The binder in this run covered a stretch of Leptolyngbya adenylate kinase made of short helices and their connecting loops, where greasy side chains lay among polar and charged ones. It was a 63-residue minibinder with two helices, both of which touched that surface. All structures here were computed, and every verdict on binding came from a prediction, not a measurement.

Target sequence: MTVQLIFLGLETASVNTQAAILSKQLGIPHISMIHLFSQFMRDRLCSDLQAILPSDTISPDTEKLAMLEVRLRQSDTRQGWILTDFPQCFTQAQSLHLLLEYMGYSQPQALYLSLTKHDLLERLSADQLAWNQRLLSPVIEYYQELDCLMMVDANTTPSIINEKILDRLQITILA

Starting binder: GYLERAKKLLDLVREVYEYFAPIYEEHRHIPDSEIAKEVKDFLELLKENEKELEKRIAEEEAK

Computed backbone of the complex, before any changes:
Amino acid sequence: MTVQLIFLGLETASVNTQAAILSKQLGIPHISMIHLFSQFMRDRLCSDLQAILPSDTISPDTEKLAMLEVRLRQSDTRQGWILTDFPQCFTQAQSLHLLLEYMGYSQPQALYLSLTKHDLLERLSADQLAWNQRLLSPVIEYYQELDCLMMVDANTTPSIINEKILDRLQITILA
Amino acid sequence: GYLERAKKLLDLVREVYEYFAPIYEEHRHIPDSEIAKEVKDFLELLKENEKELEKRIAEEEAK
Repeated sequence: MTVQLIFLGLETASVNTQAAILSKQLGIPHISMIHLFSQFMRDRLCSDLQAILPSDTISPDTEKLAMLEVRLRQSDTRQGWILTDFPQCFTQAQSLHLLLEYMGYSQPQALYLSLTKHDLLERLSADQLAWNQRLLSPVIEYYQELDCLMMVDANTTPSIINEKILDRLQITILA
Repeated sequence: GYLERAKKLLDLVREVYEYFAPIYEEHRHIPDSEIAKEVKDFLELLKENEKELEKRIAEEEAK
């Protein structure tokens, strides 16, 4: 059984924490677009500084999808993967769907980690929360319409959140 | 020319910094966060690159 997950949330650090925990439990890679993009930009800037060759601005979605395709073709993803930090908006979600179909993957499950507005405002400014919510709400609706969204209440400790995630996935970790 | 290309690269370095800085702020409170560590190291590299480009631009403009 192959586990292919997209973790979503309005506060990215908690999402990445839970993805890292689950990745270790299942022995499948945690793929963060933050990591992929930072590595891409690090390599590009090192080359550009040596030659002083200016490039276009920050990478468009096409380059992000290309980075993800390269990552998903690596052998460690055969048994599954957990994706974070992408998609962040509706057009990215649509493009991800098309990429996965092209690569022959089945539709992954999306998992949304919900926090209360009070808890979110302890971690994010009101402006950042409003911006994140504006971009992410259509993504949640998209995965709901595809019948592939699981909602998990994340207003508790990380270990309890992890237990809830395992329960929703119907996975039992053997001792 | 060289000067124009160097100035465009400096603008890119600054733009990339502004993209990643809030990501670090979101993750820096998490103990042992690999993302926080990686992004912090990258932001430091971007500041070093900014200084090097500013130096090269100043030297070229002095010609």

At the outset, the binder's first helix ran from the target's Ile52 and Pro54, past Phe37, to Thr12 and Ala13. Its second helix lay along the target's His35, Met41, Arg42, Leu45 and Leu49. In each round, a script made a few swaps in the template, meaning the best binder so far.

## Round 1: positions 8 and 38

Lys8→Met + Glu38→Tyr left the binder less likely to bind, by the model. Lys8 had made no consistent contact, whereas Glu38, on the second helix, had hydrogen-bonded to the target's His35. A bulky ring may have been a poor substitute for that carboxylate, but the variant could not be placed reliably, so the cause stayed uncertain.

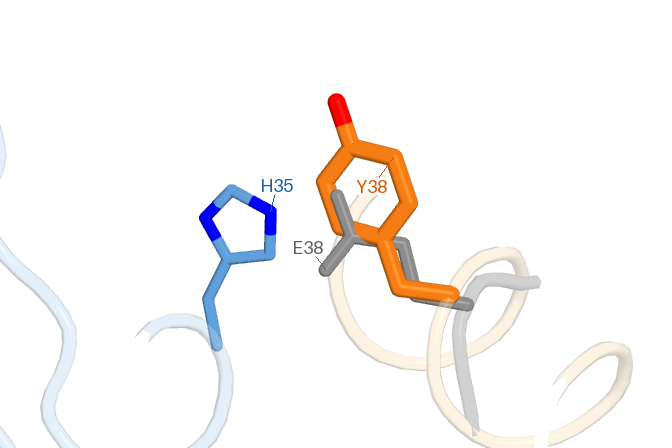
Glu38→Tyr beside the target's His35, with the old side chain in gray, the new one in orange and target residues in blue. Throughout, dashed lines are the polar contacts of just the one model drawn; a bond that most other predictions lack is treated as absent in the text.

## Round 2: positions 12 and 49

Leu12→Asn + Asn49→Tyr was expected to enhance affinity greatly. On the second helix, Asn49 had touched only the target's Leu49, while tyrosine spread across its Leu45, Cys46 and Leu49. Position 12 only grazed the target before and after. Covering a greasy patch with a broad ring was the likelier source of the gain, though neither swap was tested alone. Both entered the template.

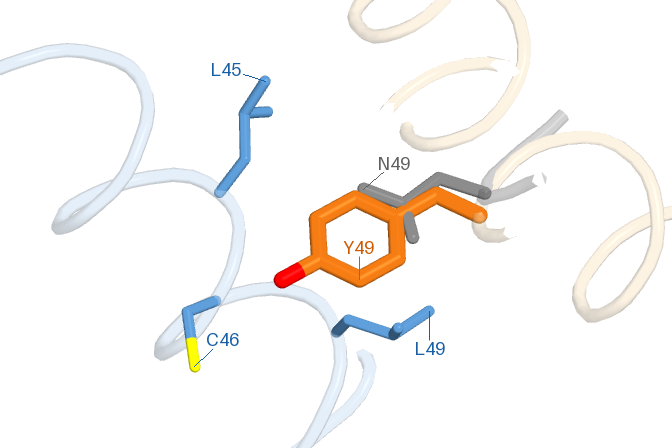
Asn49→Tyr with the target's Leu45, Cys46 and Leu49.

## Round 3: positions 42 and 53

With Phe42→Leu + Leu53→Arg, the model judged binding less likely. Leucine kept the phenylalanine's contacts with the target's Ser38, Met41 and Arg42. Arg53, however, gave up a hydrophobic contact with the target's Leu49 and found no lasting partner. The binder's Tyr2 and Arg5 also let go of the target's Ile52 and Pro54, suggesting that this end had loosened. The template stayed as it was.

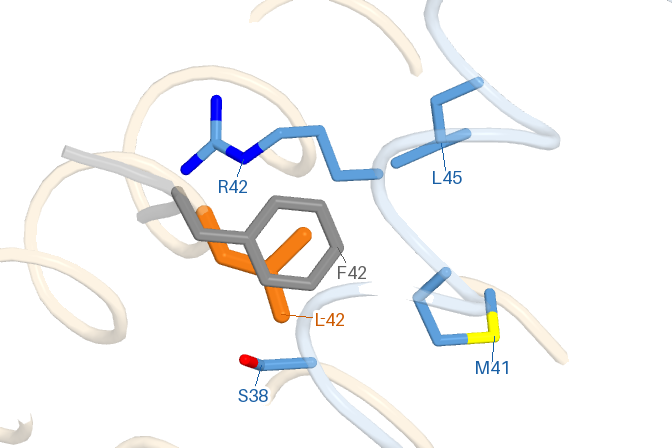
Phe42→Leu with the target's Ser38, Met41, Arg42 and Leu45.

## Round 4: positions 5, 26 and 42

A large drop in predicted affinity followed Arg5→Lys + Glu26→Asp + Phe42→Met. Lys5 lacked arginine's hydrogen bond to the backbone of the target's Ile52. The shorter Asp26 lost the hydrogen bond to the target's Thr12 and only skimmed that region, and Met42 no longer met the target's Ser38. Each swap was conservative on paper, yet each surrendered something, and the losses may have added up.

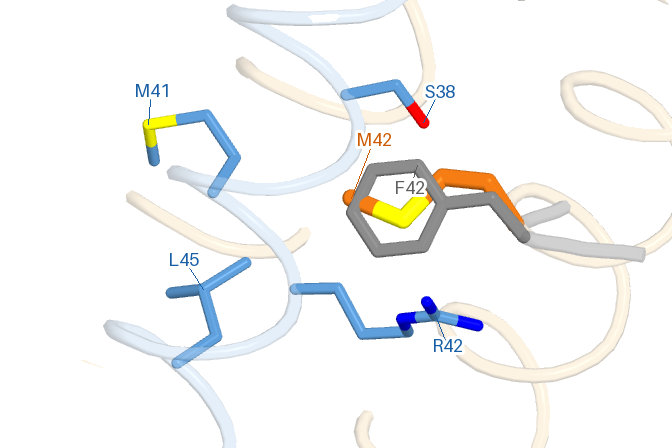
Phe42→Met with the target's Ser38, Met41, Arg42 and Leu45.

## Round 5: positions 9 and 42

Leu9→Phe + Phe42→Leu made binding much less likely, by the model. On the first helix, Phe9 gained the target's Leu45 but lost Pro54, while Leu42 slipped off the target's Met41. The binder's Arg5, Val16 and Leu53 lost contacts too. In this arrangement, the larger ring may have nudged its neighbours away from the surface.

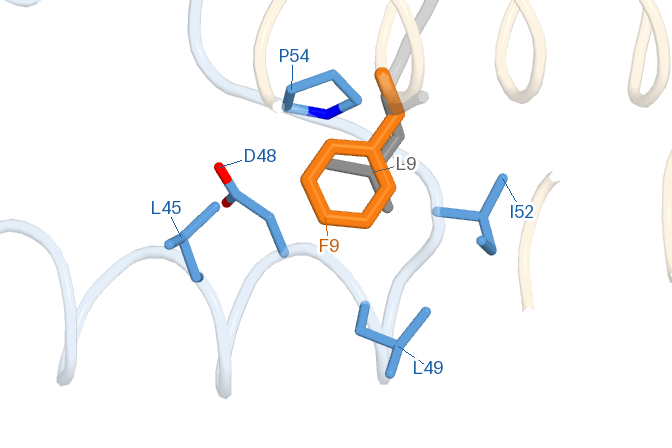
Leu9→Phe with the target's Leu45, Asp48, Leu49, Ile52 and Pro54.

## Round 6: positions 38 and 56

Glu38→Ser + Arg56→Leu was expected to reduce affinity sharply. The model found no dependable placement for this variant. In the template, Glu38 had bonded to the target's His35, and Arg56 had rested against its Ile52. With both tyrosine and serine appearing in poorer designs, glutamate's reach and charge seemed useful at position 38, although another swap accompanied each.

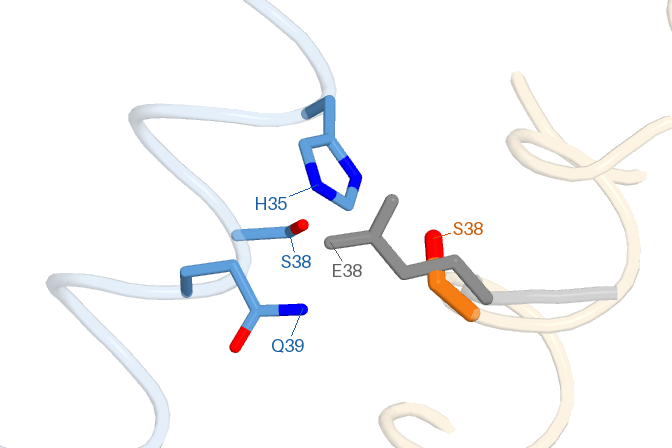
Glu38→Ser with the target's His35, Ser38 and Gln39.

## Round 7: positions 42, 52 and 53

Phe42→Leu + Glu52→Ile + Leu53→Arg gave a design more likely to bind, by the model. Ile52 settled against the target's Leu49, where glutamate had made no regular contact, and Arg53 formed a salt bridge with the target's Asp48. Leu42 still met the target's Ser38 and Met41. The binder shifted, bringing its Lys8 and Leu9 onto the target's Thr57 and Ile58.

Only Glu52→Ile separated this design from that of round 3, so it made the difference in this setting. Isoleucine plausibly took over the hydrophobic job of the binder's old Leu53, letting arginine pair with the acid. All three swaps were carried forward.

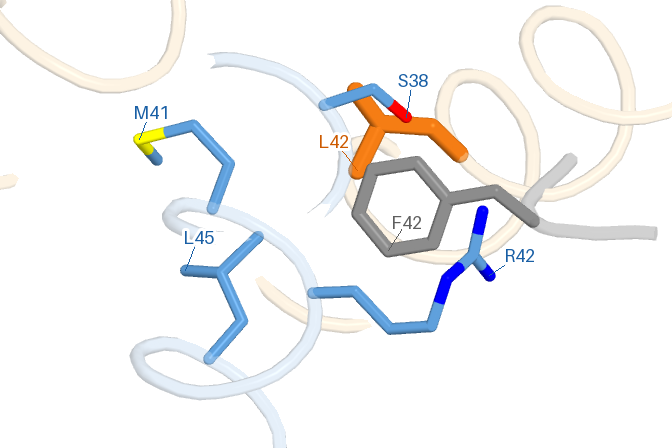
Phe42→Leu with the target's Ser38, Met41, Arg42 and Leu45.

## Round 8: positions 9, 46 and 49

Predicted affinity fell steeply with Leu9→Ser + Leu46→Ala + Tyr49→Met. Ser9 left the target's Thr57 and Ile58 for Gln50, and Ala46 hardly reached the target's Leu45. Met49 kept that leucine but lost the target's Leu49 and tyrosine's hydrogen bond to Asp48. The binder moved as well. Shrinking these side chains together probably buried too little hydrophobic surface to hold it in place.

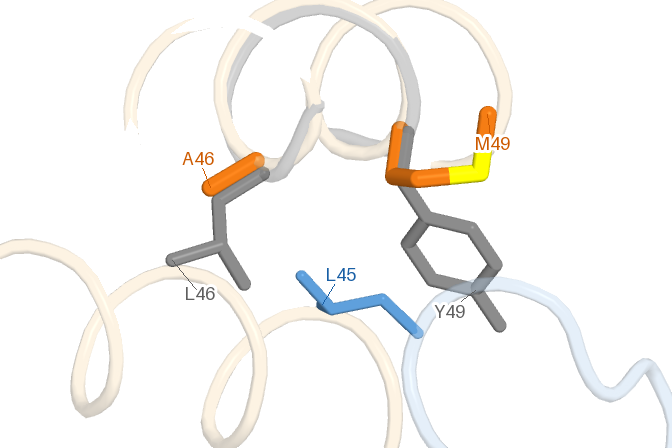
Tyr49→Met and Leu46→Ala near the target's Leu45, with the old binder laid onto the new pose.

## Round 9: positions 12, 26 and 49

The model rated Asn12→Phe + Glu26→Asp + Tyr49→Trp less likely to bind. Phe12 reached the target's Met41, Leu53 and Pro60, but could not make asparagine's hydrogen bond to the Ile58 backbone. Asp26 still bonded to the target's Thr12, yet lost the backbone bonds to Thr12 and Ala13. Trp49 dropped the bond to the target's Asp48. The new greasy contacts apparently did not repay the polar losses.

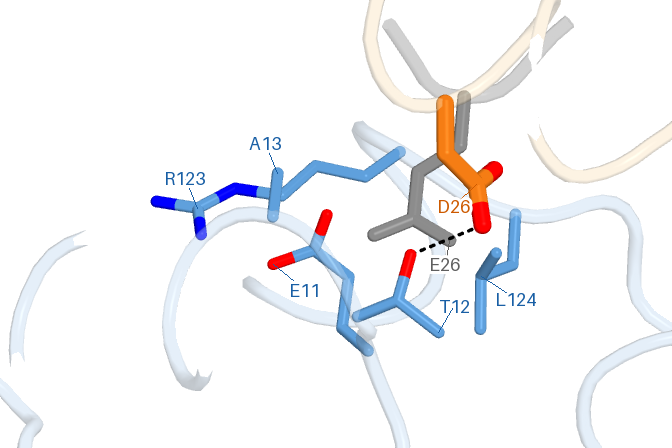
Glu26→Asp with the target's Glu11, Thr12, Ala13, Arg123 and Leu124.

## Round 10: positions 16 and 42

Val16→Phe + Leu42→Ile was expected to reduce affinity considerably. Both mid-helix positions kept their partners, with Phe16 adding the target's Pro60 and Ile42 its Arg42. Elsewhere, the binder's Asn12 lost some contact with the target's Ile58, and Glu26 lost its bond to the target's Ala13 backbone. These modest changes did not readily explain so large a drop.

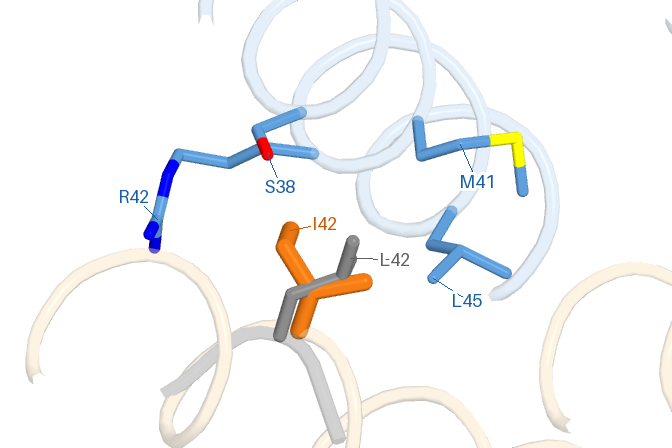
Leu42→Ile with the target's Ser38, Met41, Arg42 and Leu45.

## Round 11: positions 19 and 42

After Tyr19→Leu + Leu42→Tyr, binding was far less likely, by the model. No trustworthy pose emerged. Tyr19 had lain against the target's Phe37, and Leu42 against its Ser38 and Met41. Losing an aromatic pairing or burying a hydroxyl could each have hurt. Ring size alone was a weaker explanation, since earlier templates had accommodated Phe42.

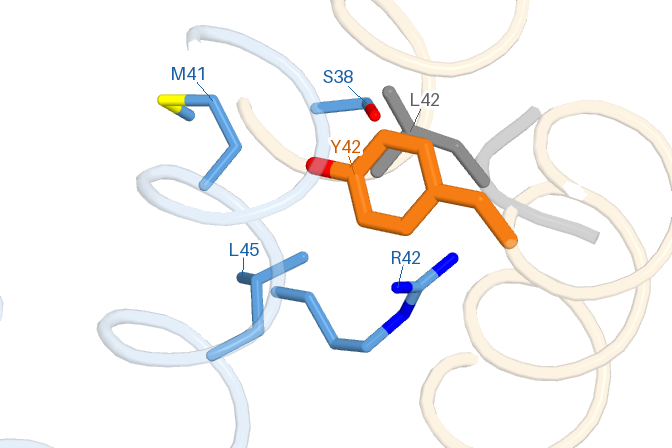
Leu42→Tyr with the target's Ser38, Met41, Arg42 and Leu45.

## Round 12: positions 9 and 46

Leu9→Phe + Leu46→Phe was expected to enhance affinity. Phe9 kept the target's Ile58 and, in place of Thr57, met Asp48, Ser55 and Asp56. Phe46 extended from the target's Leu45 to Met41, and the binder's Ala6, Asn12 and Val13 gained contacts. Phe9 had been part of a much poorer design in round 5, but it now had different companions and faced a different part of the target's loop, perhaps with more room. Both swaps joined the template.

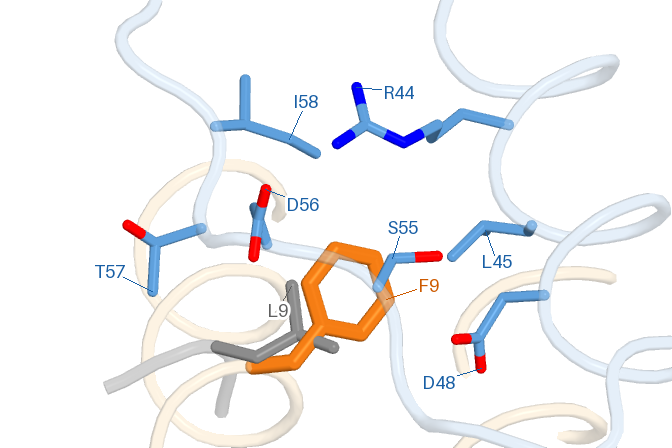
Leu9→Phe with the target's Asp48, Ser55, Asp56, Thr57 and Ile58.

## Round 13: positions 13 and 27

Val13→Phe + His27→Tyr lowered the modelled likelihood of binding. Phe13 touched the target's Leu45 just as valine had, finding no new partner for its bulk. At the end of the first helix, Tyr27 hydrogen-bonded to the target's Asn16 instead of Thr12, and neighbouring Glu26 lost its bond to the target's Ala13 backbone. The larger ring may have disturbed this polar cluster.

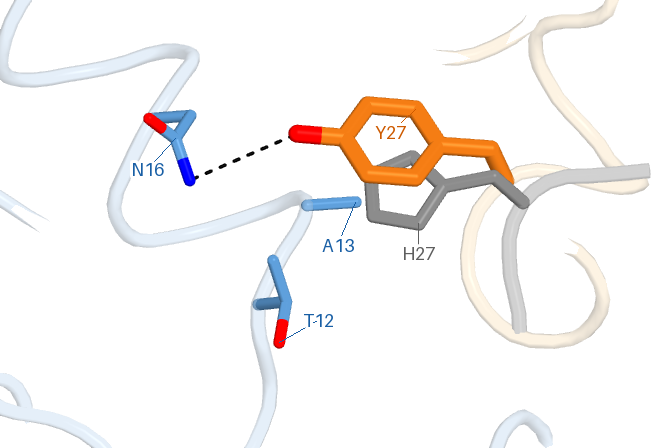
His27→Tyr with the target's Thr12, Ala13 and Asn16.

## Round 14: positions 12, 46 and 53

For Asn12→Lys + Phe46→Leu + Arg53→Leu, the model expected greatly reduced affinity. Lys12 lost the bond to the target's Ile58 backbone and merely brushed the loop. Leu46 fell short of the target's Met41, and Leu53 traded the salt bridge with the target's Asp48 for contact with Leu49. The binder shifted and its Tyr2 and Ala6 left the target's Pro54, as might happen once polar anchors were gone.

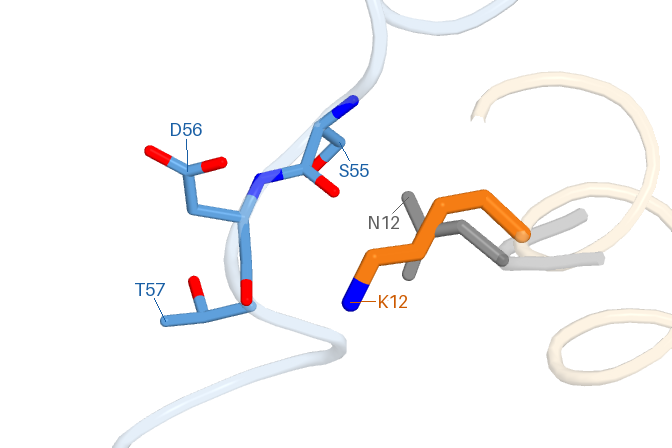
Asn12→Lys near the target's Ser55, Asp56 and Thr57, with the old binder laid onto the new pose.

## Round 15: positions 6 and 46

Ala6→Glu + Phe46→Tyr made the design much less likely to bind, by the model. Tyr46 kept its ring contacts and added a hydrogen bond to the backbone of the target's Met41. Glu6, though, lost alanine's contact with the target's Pro54, while the binder's Tyr2 also left that proline and Phe9 left the target's Asp56 and Ile58. A long, charged side chain may have pushed the loop away.

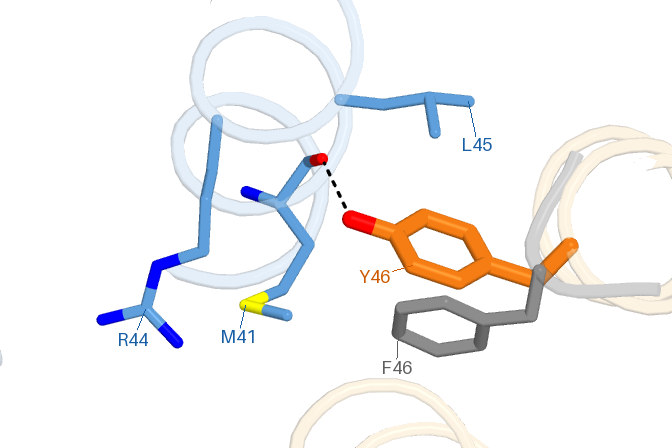
Phe46→Tyr with the target's Met41, Arg44 and Leu45.

## Round 16: positions 12 and 53

Asn12→Arg + Arg53→Leu was predicted to reduce affinity by a wide margin. The variant's position on the target was too uncertain to read contacts from. As in round 14, the swaps removed the side chains that had bonded to the target's Ile58 backbone and Asp48. The repeat supported their joint importance without separating their contributions.

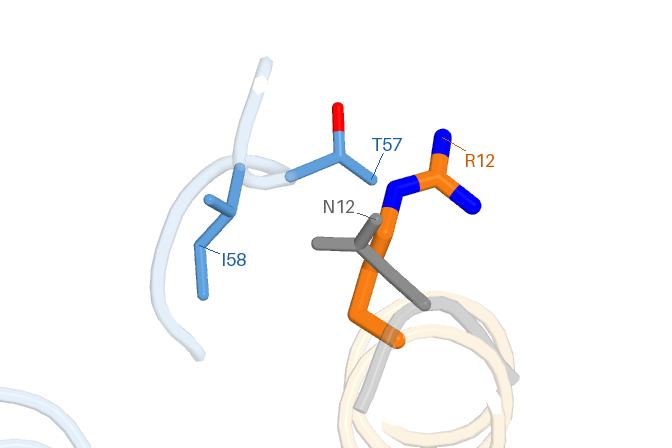
Asn12→Arg near the target's Thr57 and Ile58, with the variant laid onto the earlier design's pose.

## What this target wanted

The best design came from round 12. It had a confidently modelled interface and was predicted to be far more likely to bind than the start.

Final binder: GYLERAKKFLDNVREVYEYFAPIYEEHRHIPDSEIAKEVKDLLELFKEYEKIREKRIAEEEAK

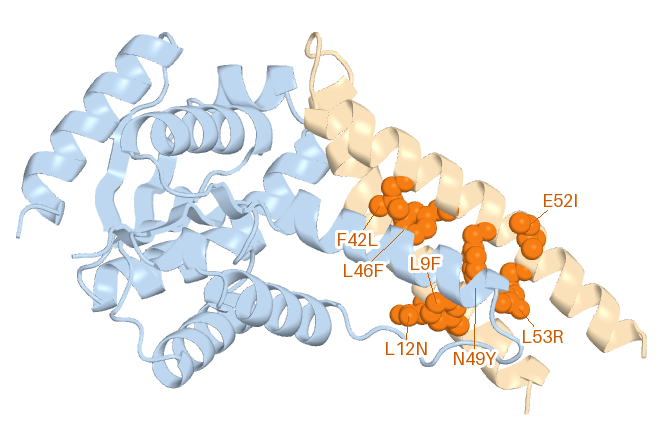
The whole final complex, with the target in pale blue, the binder in pale orange and side chains that differ from the start as orange spheres.

The predictions favored a hydrophobic centre. The binder's Leu42, Phe46, Tyr49 and Ile52 covered the target's Met41, Leu45 and Leu49, while its Val16, Tyr19 and Phe20 met the target's Phe37. Along the target's loop from Pro54 to Ile58, they favored a small Ala6 and, in the later pose, an aromatic Phe9.

Around that centre, the model preferred polar side chains of the right length. The binder's Asn12 bonded to the target's Ile58 backbone, Glu26 and His27 to its Thr12, and Glu38 to its His35. Tyr49 and Arg53 engaged the target's Asp48, with arginine paying off alongside the binder's Ile52.

The predictions argued against shortening Glu26, replacing Glu38 or Asn12, putting a charge at position 6, or shrinking several hydrophobic side chains at once. Extra bulk at positions 13 and 16 also appeared only in poorer designs. Since swaps always came in groups, these preferences applied most firmly to the combinations tried.